# Fitting a nanobody to a DUF6362 protein

How does a binder cover a surface that is acidic, greasy and basic within a few helical turns? Charged groups need partners if they give up water, while nonpolar ones need close-fitting cover. That is the problem at this site on a DUF6362 domain-containing protein from Rhodobacterales. All structures and binding effects here, however plausible, are computed rather than measured.

Target sequence: MTDWTPDLVEERLAEAAFVLKRLPEPRRQGYFSTWPEMVYSFADKVGQEPRPMRVLPSPLAISRMEETLTWTACLEPIDGKIVWMKAHGERWKEICWAVGLQRSAAHQHWQFGISVIALTLNRRRFNRNMSKRRVIELAAGA

Starting nanobody: QVQLQESGGGLVQAGGSLRLSCAASGNTSRIFVIGWYRQAPGKEREFVAAILSRDITEYADSVKGRFTISRDNAKNTVYLQMNSLKPEDTAVYYCASNGERYWGQGTQVTVSS

Modelled complex:
Amino acid sequence: MTDWTPDLVEERLAEAAFVLKRLPEPRRQGYFSTWPEMVYSFADKVGQEPRPMRVLPSPLAISRMEETLTWTACLEPIDGKIVWMKAHGERWKEICWAVGLQRSAAHQHWQFGISVIALTLNRRRFNRNMSKRRVIELAAGA
Amino acid sequence: QVQLQESGGGLVQAGGSLRLSCAASGNTSRIFVIGWYRQAPGKEREFVAAILSRDITEYADSVKGRFTISRDNAKNTVYLQMNSLKPEDTAVYYCASNGERYWGQGTQVTVSS
Repeated sequence: MTDWTPDLVEERLAEAAFVLKRLPEPRRQGYFSTWPEMVYSFADKVGQEPRPMRVLPSPLAISRMEETLTWTACLEPIDGKIVWMKAHGERWKEICWAVGLQRSAAHQHWQFGISVIALTLNRRRFNRNMSKRRVIELAAGA
Repeated sequence: QVQLQESGGGLVQAGGSLRLSCAASGNTSRIFVIGWYRQAPGKEREFVAAILSRDITEYADSVKGRFTISRDNAKNTVYLQMNSLKPEDTAVYYCASNGERYWGQGTQVTVSS
């Protein structure tokens, strides 16, 4: 069983975002139809960027992406949106504008979302009454 | 913000080798995916290689077996080792970050026959 850290979670999310962007358009749309609306909205915008010569991702990369796509199911919609926007390489300015938060609040939501994913993958329980700060510390091993 | 700077380009004979570097600065602790692209005169920019994670690299079919992408996290640098170079590899090579938001200025690679 992998011992998931927030850094490893973040890395896999970025990998998944890159792989998704490189899938042929019909296949990308299939994944979007099963996603929360906010994730679909962002992925639709990414899919509009030009990539004149596409190289299909390897079967391993696709399989890992499919696993990773399930991870945000445990998150509140705003946290999932921030997590996926960050994984796709959006600037904090754009993320803040899209979700209506200041930088510090958006960053905390992001850290919280990553931490919830890590704890969930490690099958670690945490109290729903815990502050975001406490959850972030728990995921970091503090 | 992230800034990317390519280096290592130059003129080389066919069959030779070059190593390109992509040095990242700024908030680089969050840069996990770096890709290399190239653009020959009169042609559209095309994908060459990407390092997605410690476990996954991807290559265009035209460069598989000849090019190797690697990362040195301590130096915040991604490398593209280019072996068995051919005249058709002649292009300006660019590195780009996640989502292709940040691009370097490019480095010229010219392969003579």

Numbering runs sequentially along each chain, without an antibody scheme. Every replacement is in the nanobody, and each variant is built on and compared with the baseline, the best design so far.

## CDR1 and CDR2 along the acidic helix

What does p.Val33Pro do in CDR1?

Result: Predicted binding is stronger, and this variant becomes the baseline. Proline rests on target Ala14 and Phe18 just as valine did, while binder Phe32 loses its packing against target Glu10 and Ala14. These contacts do not explain the gain, though proline may stiffen the loop in a useful shape.

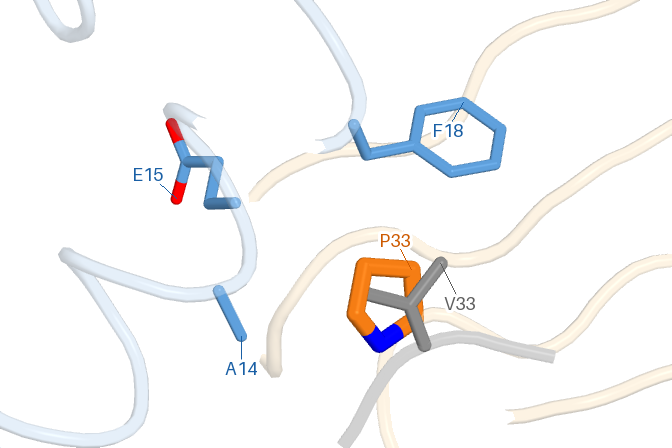
The p.Val33Pro replacement beside target Ala14, Glu15 and Phe18, with the old side chain gray, the new one orange and target residues blue. The close-ups each come from a single predicted structure, whose polar contacts are dashed; some don't hold up in repeat predictions, and the text doesn't count them.

What follows from p.Arg30Gly + p.Ile56Gly, in CDR1 and CDR2?

Result: Computed binding is about level, so the baseline stays. The binder gives up Arg30's salt bridge with target Glu10 and Ile56's packing on target Glu15, Leu60 and Arg64. Arg30 also lay near target Lys86, so relief from repulsion might offset some loss, but the paired effects cannot be separated.

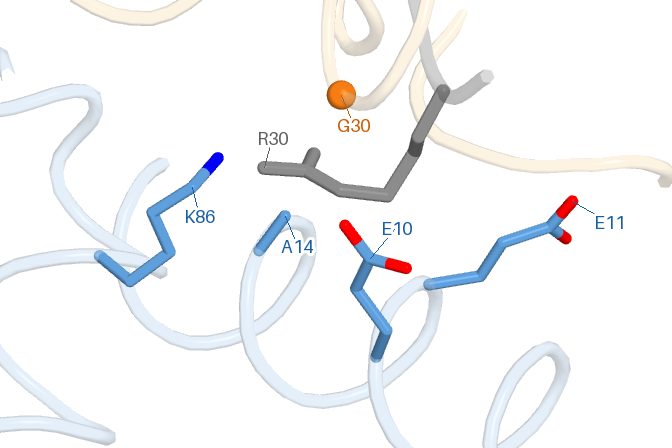
The p.Arg30Gly replacement with target Glu10, Glu11, Ala14 and Lys86.

How does p.Arg54Phe fare in CDR2?

Result: Predicted affinity falls sharply. Arginine lay against target Leu8 and held target Glu11 through a salt bridge and a backbone hydrogen bond. Phenylalanine cannot pair with a carboxylate, which may be why no reliable binding arrangement emerges.

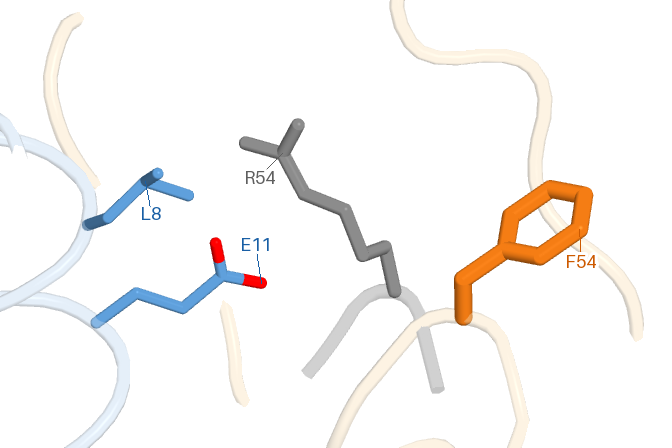
The p.Arg54Phe replacement near target Leu8 and Glu11.

## CDR3 and the surroundings of target Phe18

What happens in CDR3 with p.Gly99Asn?

Result: Computed binding goes up greatly, giving a new baseline. Glycine's backbone hydrogen bond to target Lys21 gives way to one from asparagine to the backbone of target Gly89. Binder Glu100 loses its salt bridge with that lysine, but binder Asn98 gains packing on target Phe18 and a backbone hydrogen bond to target Arg22. The loop seems to settle into a better seat.

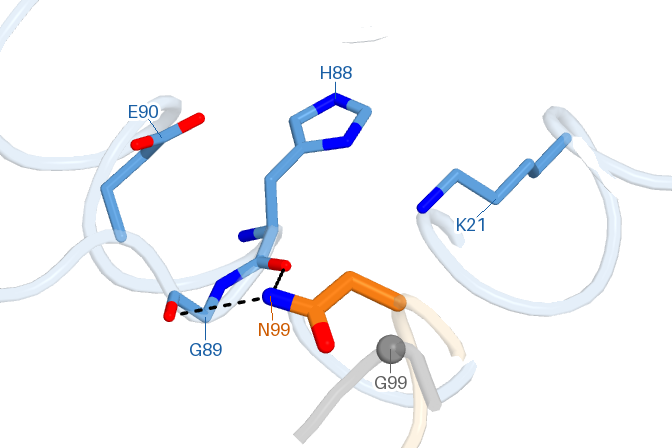
The p.Gly99Asn replacement with target Lys21, His88, Gly89 and Glu90.

Back in CDR1, what about p.Pro33Ile?

Result: This variant underperforms badly in silico. Isoleucine still touches target Ala14 and Phe18, but binder Arg54 loses its packing on target Leu8 and its backbone hydrogen bond to target Glu11. Since proline also beats valine, compactness or backbone restraint probably matters more than nonpolar bulk.

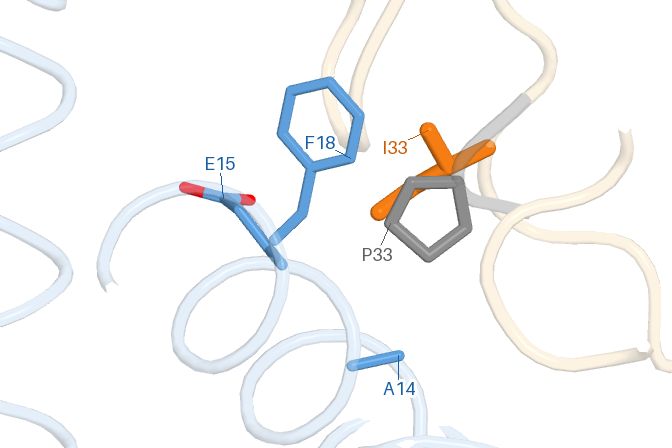
The p.Pro33Ile replacement beside target Ala14, Glu15 and Phe18.

What comes of p.Glu58Asp + p.Asn98Val, in CDR2 and CDR3?

Result: Predicted binding is much weaker. The shorter aspartate keeps a hydrogen bond to the backbone of target Ser58 and gains a salt bridge with target Arg22, but loses glutamate's packing on target Pro57 and Ser58. Valine retains none of asparagine's contacts with target Phe18, Arg22 and Ala87, and the nanobody shifts. Either replacement could be responsible.

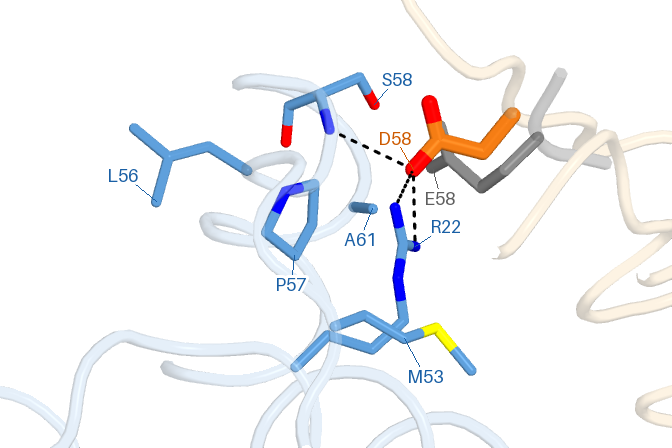
The p.Glu58Asp replacement near target Arg22, Pro57 and Ser58.

In the same two loops, what does p.Leu52Gln + p.Tyr102Arg do?

Result: The pair is computed to be strongly unfavorable, and the model cannot place the nanobody with confidence. Leucine covered target Glu15 and Phe18, while tyrosine only grazed target Arg91. An amide against an aromatic ring could be costly, as could arginine near arginine, but neither is tested alone.

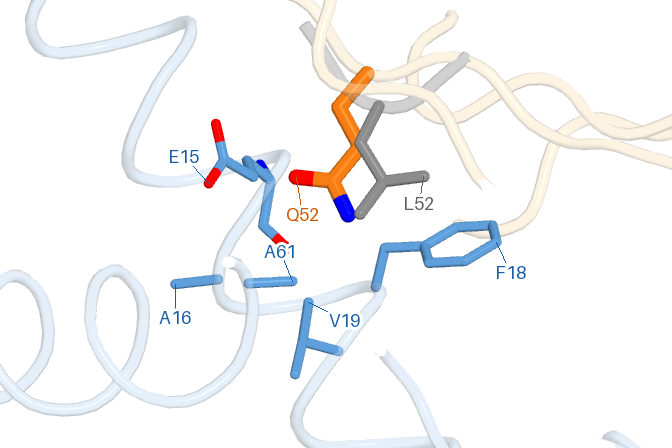
The p.Leu52Gln replacement, with the variant laid onto the baseline's pose, near target Glu15, Phe18 and Val19.

## The tip of CDR2

What is the effect of p.Ser53Lys + p.Arg54Trp?

Result: Computed binding drops steeply, with no dependable model of the complex. Serine fitted against target Glu11 and Glu15, hydrogen bonding to the latter, and arginine paired with Glu11. Lysine keeps a positive charge in the loop, but that is not enough here; either new side chain may fit poorly.

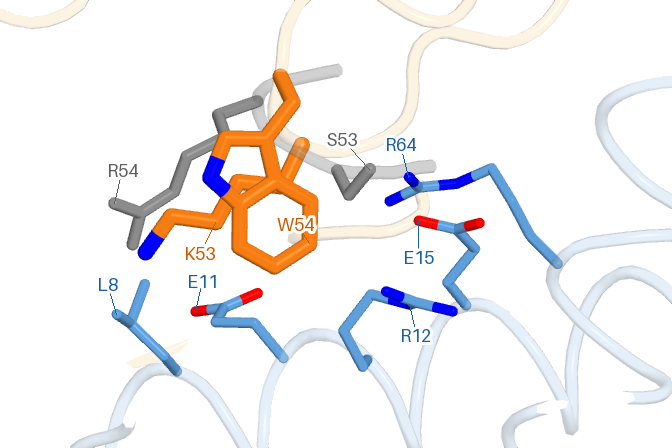
The p.Ser53Lys + p.Arg54Trp replacements near target Leu8, Glu11, Arg12 and Glu15.

And p.Ser53Trp by itself?

Result: Predicted affinity falls a long way. The placement of the nanobody is uncertain even with its Arg54 intact. A large indole ring probably cannot occupy serine's snug, polar position against target Glu11 and Glu15.

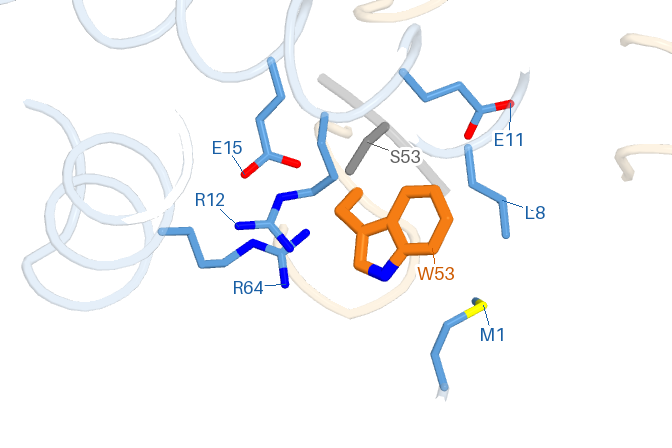
The p.Ser53Trp replacement near target Glu11, Arg12, Glu15 and Arg64.

What about the neighboring p.Arg54Asn?

Result: In silico, it underperforms by a wide margin. Asparagine leaves target Leu8 and Glu11 to lie against target Arg64. The nanobody shifts, and its Asp55 loses a salt bridge with that arginine. With aromatic and small polar replacements both losing, the position appears to need arginine's reach and charge.

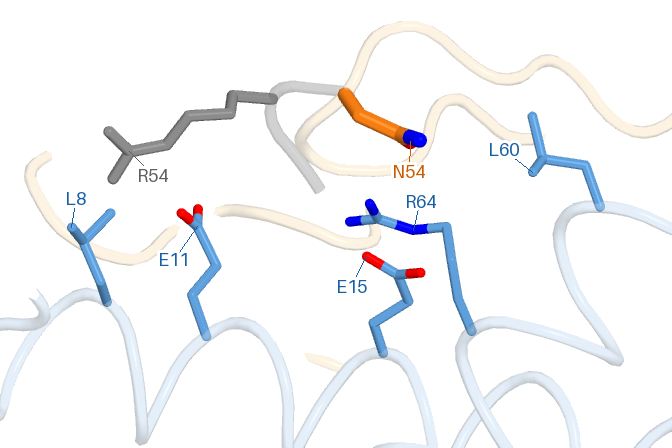
The p.Arg54Asn replacement with target Leu8, Glu11 and Arg64.

## Side-chain size across the helical face

How does CDR1 respond to p.Arg30Ser?

Result: Predicted binding is weaker. Arginine packed on target Glu10 and formed a salt bridge with it, whereas serine makes no lasting contact. Binder Asn98 also loses its backbone hydrogen bond to target Arg22. The lost charge pair may contribute, although the earlier double glycine variant tolerated that loss.

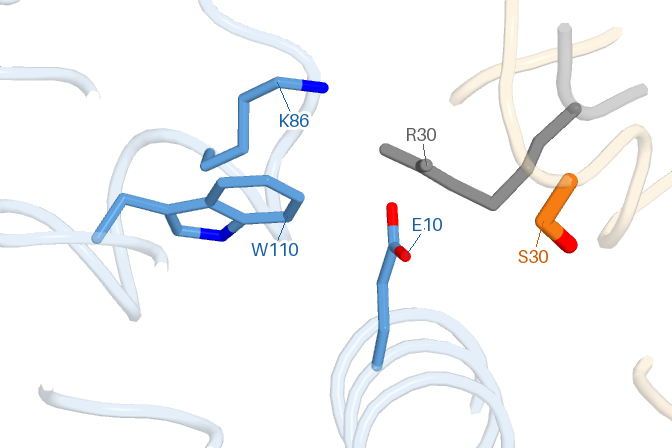
The p.Arg30Ser replacement near target Glu10, Lys86 and Trp110.

What does p.Leu52Val do in CDR2?

Result: Computed binding goes down. Valine still meets target Glu15 and Phe18, but the nanobody moves. Its framework Arg71 loses a salt bridge with target Glu11, and its Asn98 leaves target Phe18 and Arg22. Leucine's length and shape may set the spacing for these other contacts.

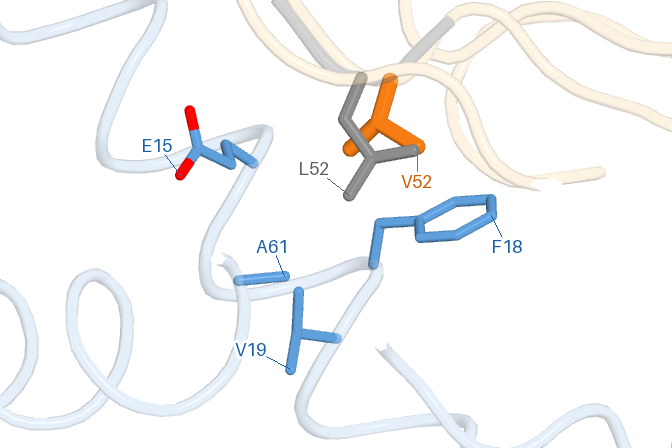
The p.Leu52Val replacement beside target Glu15, Phe18 and Val19.

How about p.Ile56Val + p.Asn98Gly, in CDR2 and CDR3?

Result: Predicted affinity rises, and both replacements enter the baseline. Valine keeps isoleucine's packing on target Glu15 and Arg64 but no longer reaches target Leu60. Glycine preserves the backbone hydrogen bond to target Arg22 while giving up target Phe18 and Ala87. Fewer contacts do not explain a gain. Smaller residues may ease the fit, but neither can be credited individually.

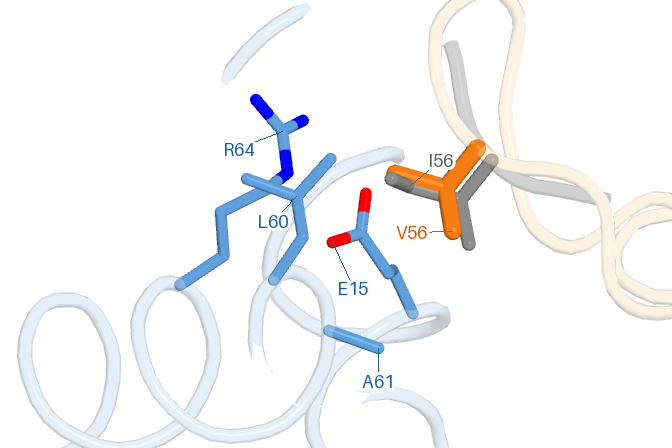
The p.Ile56Val replacement with target Glu15, Leu60, Ala61 and Arg64.

## Charge in CDR1

What happens with p.Phe32Arg?

Result: The replacement is computed to be highly unfavorable, and no trustworthy complex emerges. Phenylalanine only brushed target Ala14, so direct contact hardly accounts for this. The ring may instead support the loop's own shape.

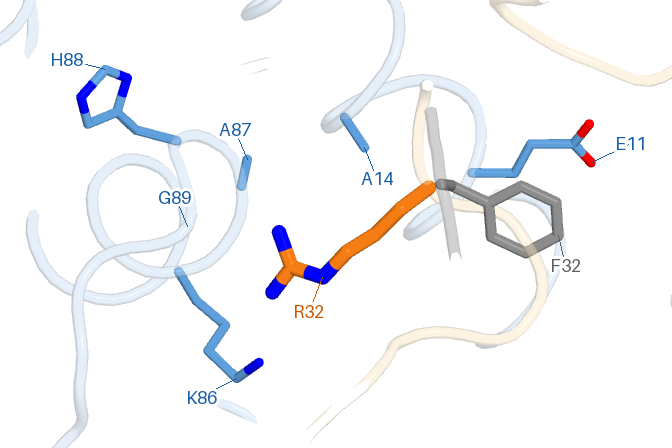
The p.Phe32Arg replacement near target Glu11, Ala14, Lys86 and His88.

What does p.Ser29Glu + p.Arg30Gly bring?

Result: Predicted binding is far weaker. Serine had no persistent partner; glutamate touches target Trp110 but sits near the like charge of target Glu10. Glycine removes arginine's packing on Glu10 and its salt bridge, which in this baseline is with target Asp7. Both replacements make the loop more negative beside an acidic patch, a plausible cost.

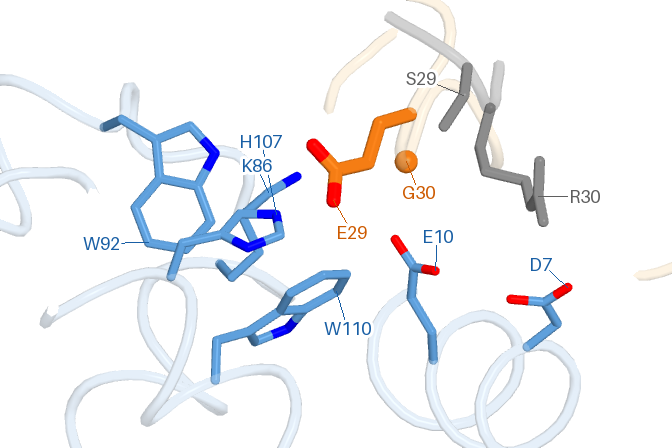
The p.Ser29Glu + p.Arg30Gly replacements near target Asp7, Glu10, Lys86 and Trp110.

What does p.Arg30Gly do alone?

Result: Computed binding goes down markedly. The salt bridge with target Asp7 disappears, glycine scarcely reaches target Glu10, and binder Tyr37 and Arg45 lose their packing on target Met53. The same replacement was tolerated alongside p.Ile56Gly in an earlier baseline, so arginine's value seems to depend on the surrounding design.

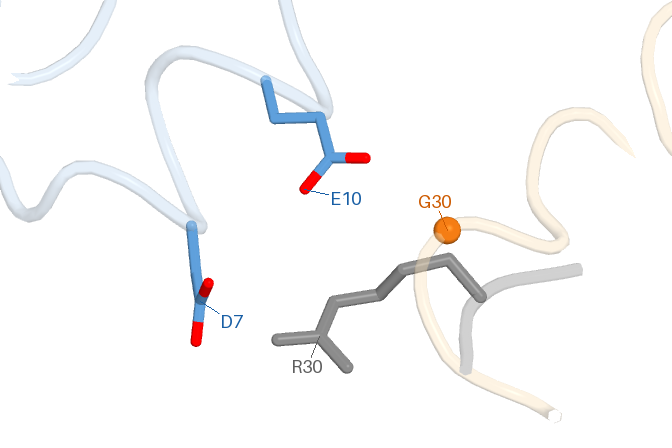
The p.Arg30Gly replacement beside target Asp7 and Glu10.

And p.Ser29Glu alone?

Result: This variant heavily underperforms in silico. Neither serine nor glutamate touches the target consistently, yet binder Arg71, Gly98 and Asn99 lose their bonds to target Glu11, Arg22 and Gly89, respectively. The cause is unclear, perhaps longer-range repulsion or an altered loop. Each half of the preceding pair is thus enough for a large predicted loss.

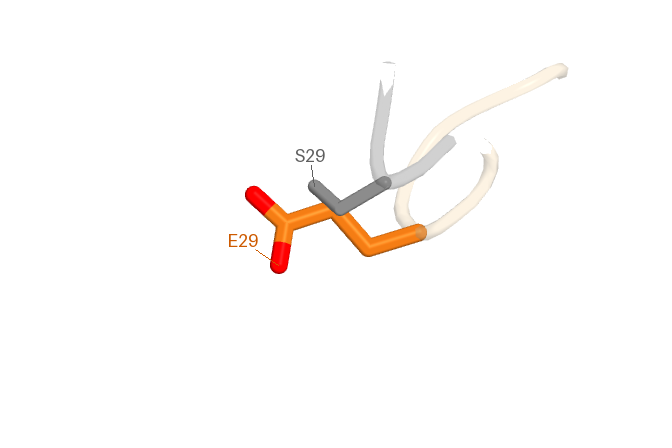
The p.Ser29Glu replacement, with no target residue near enough to be drawn.

## CDR3 at the target's Glu90 loop

What is the effect of p.Arg101Tyr?

Result: Predicted affinity is essentially unchanged, and the baseline is kept. Arginine formed salt bridges with target Glu90 and Glu94 but lay near target Arg91. Tyrosine packs on Glu90 and hydrogen bonds to it and to target Glu49 and His88. These contacts, with less repulsion, may balance the lost charge pairs.

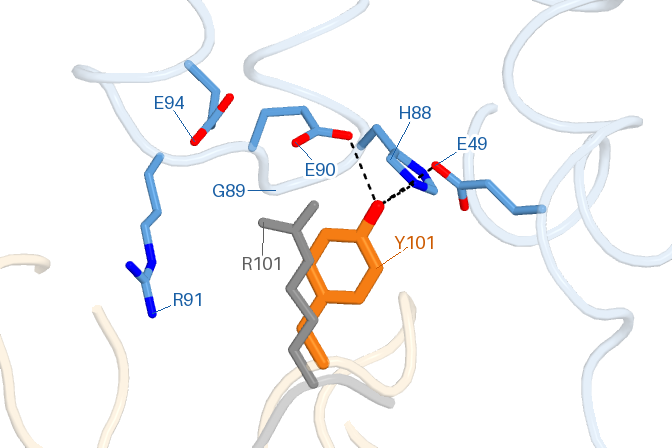
The p.Arg101Tyr replacement among target Glu49, His88, Glu90, Arg91 and Glu94.

## What this target wants

The best design carries p.Val33Pro + p.Ile56Val + p.Asn98Gly + p.Gly99Asn. Its interface is modelled with confidence, and its predicted binding is far stronger than the starting nanobody's.

Final nanobody: QVQLQESGGGLVQAGGSLRLSCAASGNTSRIFPIGWYRQAPGKEREFVAAILSRDVTEYADSVKGRFTISRDNAKNTVYLQMNSLKPEDTAVYYCASGNERYWGQGTQVTVSS

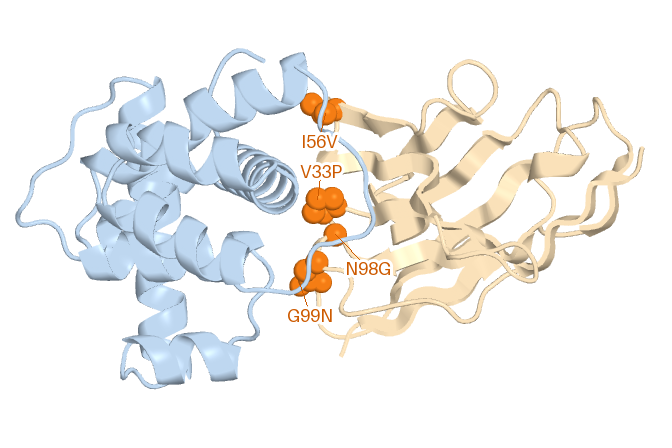
The whole final complex, with the target pale blue, the binder pale orange and side chains that differ from the start as orange spheres.

Along the target's acidic helix, the predictions favor long, positive side chains: binder Arg54 at target Glu11, where framework Arg71 also pairs, and, in this design, Arg30 at target Asp7. Beside target Glu15, they favor a small hydrogen-bonding residue, binder Ser53. Over target Ala14 and Phe18 they favor closely fitted nonpolar cover, with Pro33 and Leu52 preferred to the alternatives tried.

In CDR3, they favor Asn99, which reaches the backbone of target Gly89. Binder Gly98 and Val56 are supported only as a pair, and position 101 accepts arginine or tyrosine. The modelled interface also includes binder Asp55 at target Arg64, Glu100 at target Arg22 and Glu58 at target Ser58, none tested alone.

The predictions argue against bulk at binder position 53, aromatic or short neutral residues at 54, valine at 52 and isoleucine at 33. They also disfavor glutamate at 29 and arginine at 32, even though the existing residues there make little or no contact with the target.